# Mutating a nanobody against a ferritin-like protein

The target, a ferritin-like domain-containing protein from Pseudomonadota: MPESMLRRVLRYRSHYFLAKGIHANTVAAEFLEHSNEELLHVDWLAARIVQLGGEPDFSPQGVIERGQSVFGTAQNLYEMIKENLIEERVAIDHYKELLLFIGDDDPTSSALIQNILQTEEEHADELASLLWGLPEQHN

The starting binder, a 117-residue nanobody (VHH): QVQLQESGGGLVQPGGSLRLSCAASGFTFSSYSMRWYRQAPGEEREFVAFISRRGVRTNYADSVKGRFTISRDNGKNTLYLQMNSLKPEDTAVYFCVAGRYDEPESWGQGTQVTVSS

The site was largely helical, with an acidic patch formed by the target's E30, E33, E37, E121, D125 and E126, and with S129, W132 and G133 further along. The nanobody approached it with CDR and framework residues, numbered here sequentially rather than by an antibody scheme. Every structure and binding effect below was computed, and none was measured at the bench.

## G99M

G99M, in CDR3, was predicted to bind far more weakly than the starting design. The glycine had made no steady contact with the target, and with methionine the complex could not be modelled with confidence. The long side chain may have lacked room among its neighbours. The starting design remained the current lead.

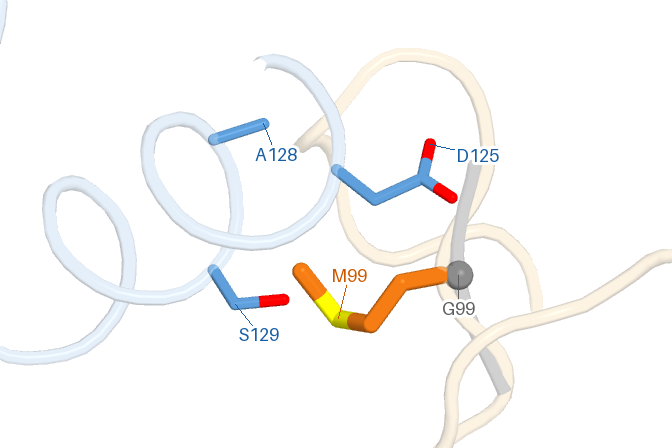
G99M overlaid on the earlier pose, with the old side chain in gray, the new one in orange, and target residues D125, A128 and S129 in blue. Here and below, any dashes link polar atoms that lie close in one sampled model; the text follows the consensus of the predictions, so the two can differ.

## S33A

S33A, in CDR1, made a better predicted binder and became the current lead. Serine and alanine both rested against the target's D125, so the hydroxyl was apparently dispensable. The binder's F50 now reached D125 too, while its R57 gained contact with the target's E122 and lost a salt bridge to E30. Removing a polar group that had no hydrogen-bond partner on the target may have let the surfaces settle together.

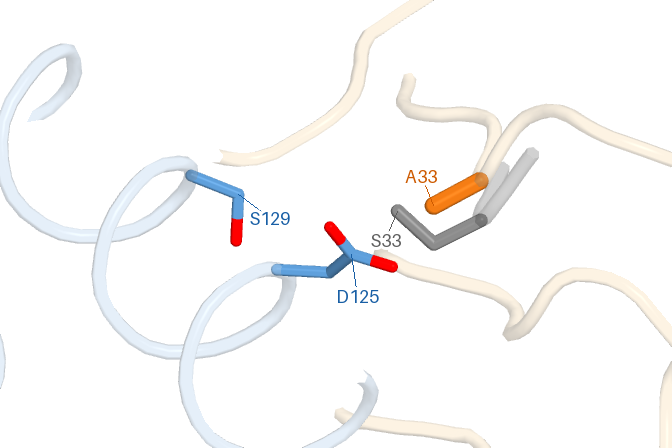
S33A beside the target's D125 and S129.

## G99M with A33 in place

On the new lead, G99M again ranked far lower and was dropped. The glycine still had no lasting contact, and the methionine variant again lacked a reliable pose. Trimming position 33 had not relieved the difficulty.

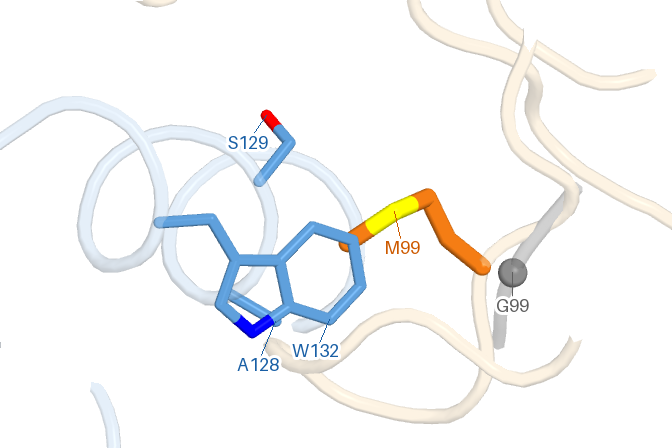
G99M overlaid on the earlier pose, near the target's A128, S129 and W132.

## R35Y

R35Y, in CDR1, left predicted binding about the same and was not kept. Arginine had hydrogen-bonded to the target's S129 and D125 backbone while lying against S129 and W132. Tyrosine preserved the packing without those bonds. The binder's V97 gained contact with W132, but its Y37 lost a hydrogen bond to the S129 backbone, and F50 and R57 each lost some packing. A positive charge did not seem essential here.

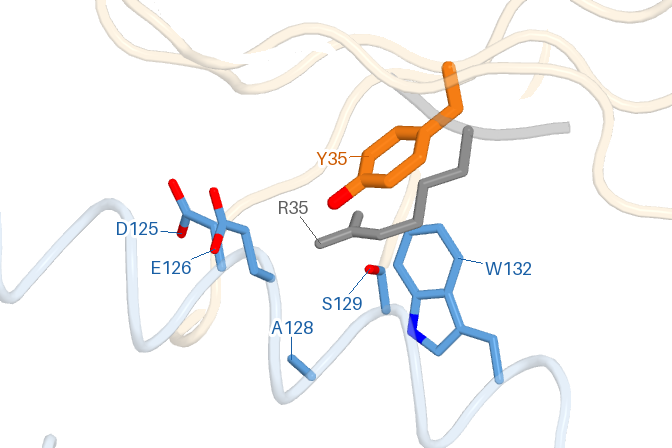
R35Y among the target's D125, E126, A128, S129 and W132.

## R57V

The calculation neither favored nor disfavored R57V, in CDR2, and the lead kept its arginine. That side chain had formed salt bridges with the target's E33, E37, E122 and E126 and a hydrogen bond with H34. Valine instead touched the target's T26 and L130, with the nanobody in a different pose. The tie therefore compared different binding arrangements and said little about the worth of the salt bridges in the original one.

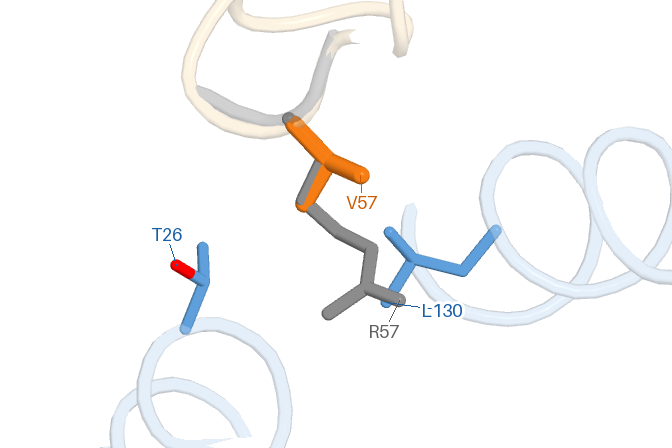
R57V near the target's T26 and L130, with the old binder laid onto the new pose.

## Y101I

Y101I, in CDR3, was predicted to destabilize the complex severely and was discarded. Tyrosine had lain across the target's R89, I92, E121, A124 and D125, hydrogen-bonding to E121 and, through its own backbone, to R89 and D125. With isoleucine, no trustworthy pose emerged. A shorter, beta-branched side chain probably could not replace the broad ring, and might also have disturbed the loop backbone.

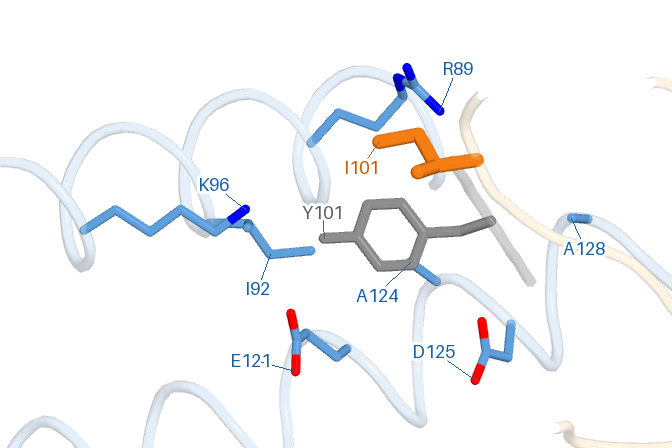
Y101I overlaid on the earlier pose, near target residues including R89, I92, E121, A124 and D125.

## V97Y

V97Y, also in CDR3, gave a much poorer predicted binder, so valine stayed. It had only grazed the target's W132, and tyrosine left the docking uncertain. One possible reading is that the space beside that tryptophan was too tight for another ring at this position.

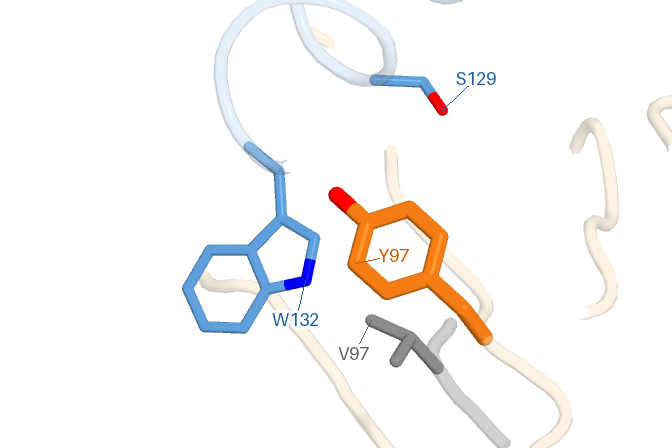
V97Y near the target's S129 and W132.

## R35N

R35N was predicted to bind more tightly and joined S33A in the current lead. Asparagine kept the hydrogen bond to the target's S129 and the contact with W132, but gave up arginine's bond to the D125 backbone and its packing on S129. The binder's V97 closed onto W132, while its R54 and R57 lost interactions with E122 and its Y101 lost packing on R89. With so much lost, the contacts alone did not explain the gain, though a compact amide may have served S129 with less crowding.

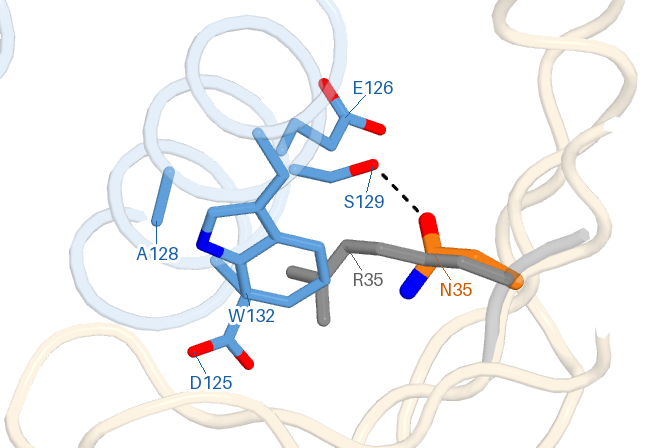
R35N among the target's D125, E126, A128, S129 and W132.

## N35W

The calculation strongly disfavored N35W, and asparagine was retained. Its hydrogen bond to the target's S129 and contact with W132 gave way to a complex with no dependable pose. Since arginine and tyrosine had both fitted, the trouble was probably the wide, rigid indole in particular.

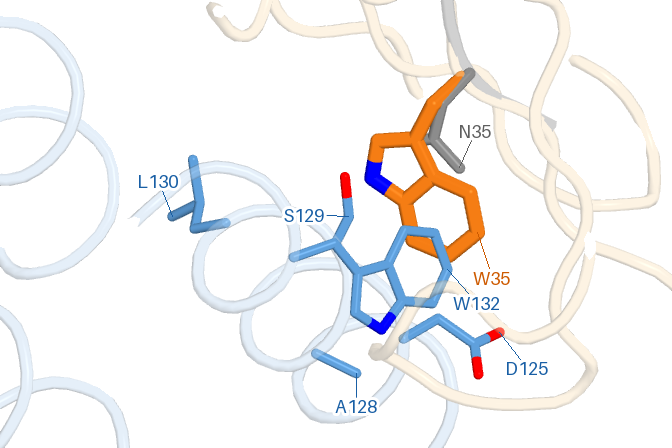
N35W overlaid on the earlier pose, near the target's D125, A128, S129, L130 and W132.

## S52A

S52A, in CDR2, ranked level with the current lead and was not adopted. Serine had brushed the target's E122, and alanine sat against it more steadily. Either small side chain appeared adequate.

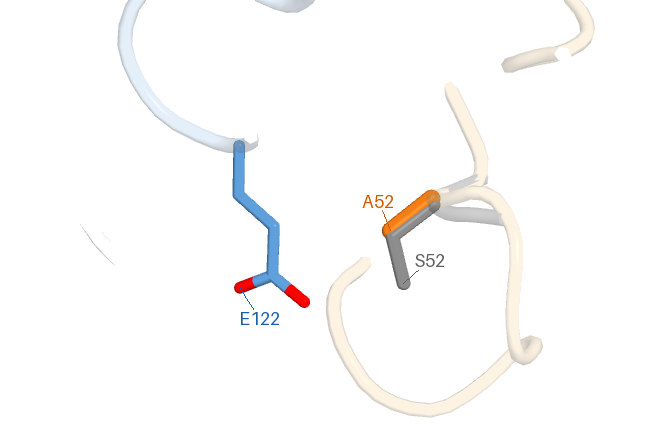
S52A beside the target's E122.

## N59T

N59T, in CDR2, was predicted to stabilize the complex and was carried forward. Asparagine had hydrogen-bonded to the target's E30, whereas threonine packed against E30 and hydrogen-bonded to E126. Its methyl and hydroxyl groups plausibly let it serve both glutamates at once. The binder's framework R45 also gained a hydrogen bond to the backbone of the target's W132, which may have contributed.

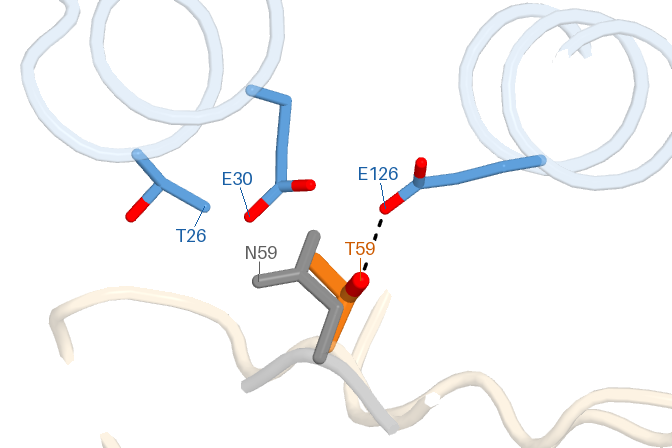
N59T near the target's T26, E30 and E126.

## R100N

Predicted binding was essentially unchanged by R100N, in CDR3, and the arginine stayed. It had only skimmed the target's D125, and asparagine made similarly glancing contact with D125 and A128. Although close to an aspartate, the arginine had formed no salt bridge, so its charge probably offered little.

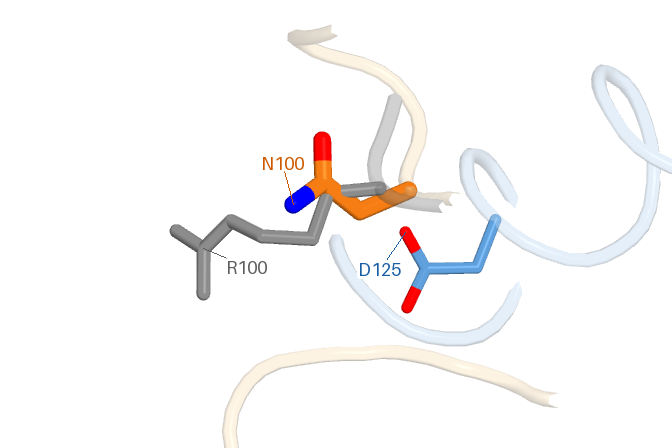
R100N near the target's D125.

## G99N

G99N was about as good a predicted binder as the current lead, which was left unchanged. Where glycine had barely reached the target's W132, asparagine packed against it and hydrogen-bonded to S129 and the D125 backbone. However, the binder's N35 and V97 lost their packing on W132, and its Y37 lost a hydrogen bond to the G133 backbone. The gains and losses seemed to cancel, but position 99 could evidently now hold a side chain.

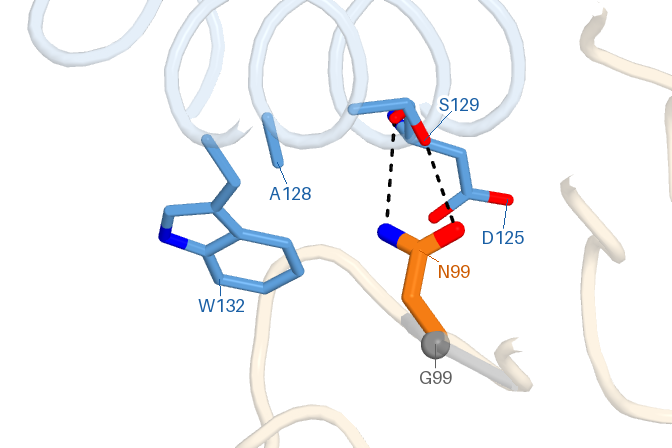
G99N among the target's D125, A128, S129 and W132.

## N35R

The reversion N35R ranked about the same and was not taken up. Arginine kept asparagine's interactions with the target's S129 and W132 and recovered the bond to the D125 backbone and the packing on S129. The binder's F47 and D62 gained contacts with the target's S129 and N25, respectively, while its Y37 lost the bond to G133. Asparagine's earlier advantage thus appeared to depend on context, since it was not evident with T59 present.

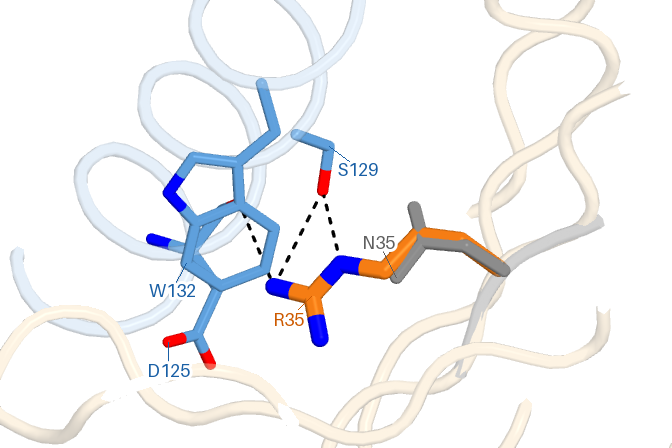
N35R beside the target's D125, S129 and W132.

## G99M with A33, N35 and T59 in place

In this background, G99M was favored by the calculation and became the current lead. Glycine had scarcely touched the target's W132, whereas methionine lay along A128, S129 and W132. The binder's framework R45, F95 and W107 also closed around W132, although its N35 lost that contact and its Y37 lost the bond to G133.

A flexible, nonpolar side chain suited this surface, but it had been strongly disfavored in both variants carrying R35. That arginine occupied the same stretch of target helix, so shortening it probably made room. This remained an inference, because N59T had also been added in between.

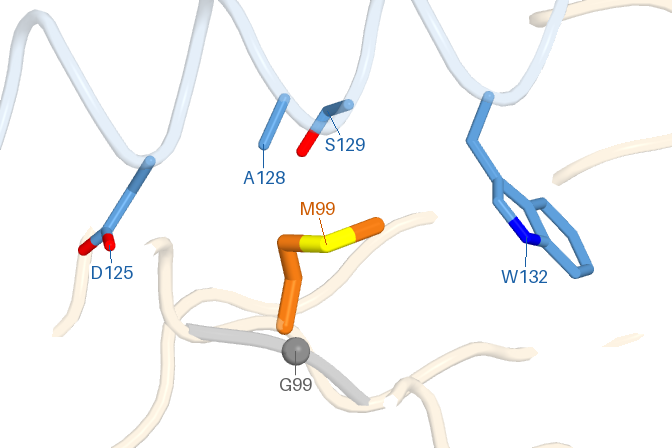
G99M among the target's D125, A128, S129 and W132.

## R53K

R53K, in CDR2, had no appreciable effect on predicted binding, and the lead kept R53. Arginine's salt bridge to the target's D125 was lost, and lysine only brushed E121. The binder's D62 gained a hydrogen bond to the backbone of the target's T26. Either this compensated or the salt bridge had been worth little.

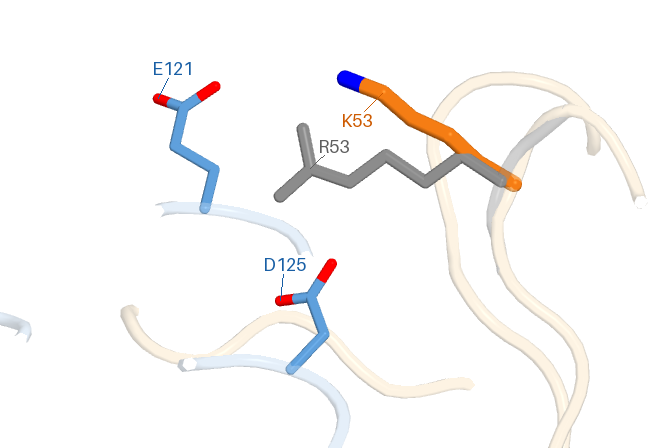
R53K near the target's E121 and D125.

## The resulting design

The best design combined S33A, R35N, N59T and G99M. It ranked far higher than the start, and its interface was modelled with confidence.

Its sequence: QVQLQESGGGLVQPGGSLRLSCAASGFTFSSYAMNWYRQAPGEEREFVAFISRRGVRTTYADSVKGRFTISRDNGKNTLYLQMNSLKPEDTAVYFCVAMRYDEPESWGQGTQVTVSS

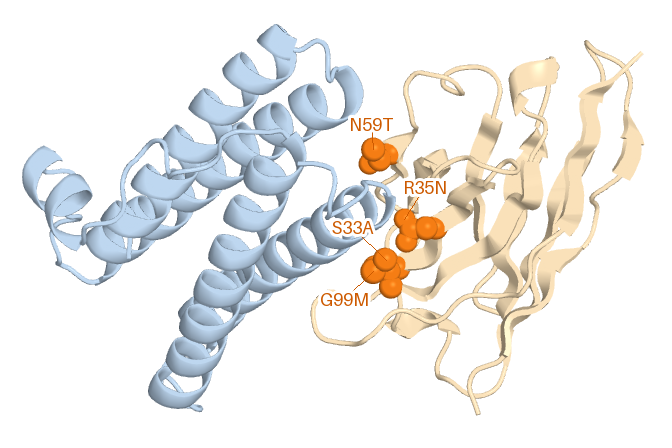
The whole final complex, with the target in pale blue, the binder in pale orange, and side chains that differ from the start as orange spheres.

## What this target wants from a binder

The predictions favored nonpolar packing around the target's W132, supplied by the binder's V97 and M99 together with framework Y37, R45, F95 and W107. Methionine at 99 was favored only after N35, a compact hydrogen-bond partner for the target's S129, and T59 were in place. They also favored keeping tyrosine at binder position 101, spread over the target's I92, E121, A124 and D125.

Along the acidic patch, the calculations preferred modest side chains: alanine at binder position 33 against the target's D125, and threonine at 59 between E30 and E126. The binder's R53 and R57 supplied salt bridges, but replacing either was roughly neutral, with a change of pose in the case of R57. Positions 52 and 100 also tolerated the substitutions tried.

The changes to avoid, by these predictions, were tryptophan at binder position 35, tyrosine at 97, isoleucine at 101, and methionine at 99 in the backgrounds that still carried R35. More broadly, a mutation disfavored in one background could be favored once nearby residues had changed.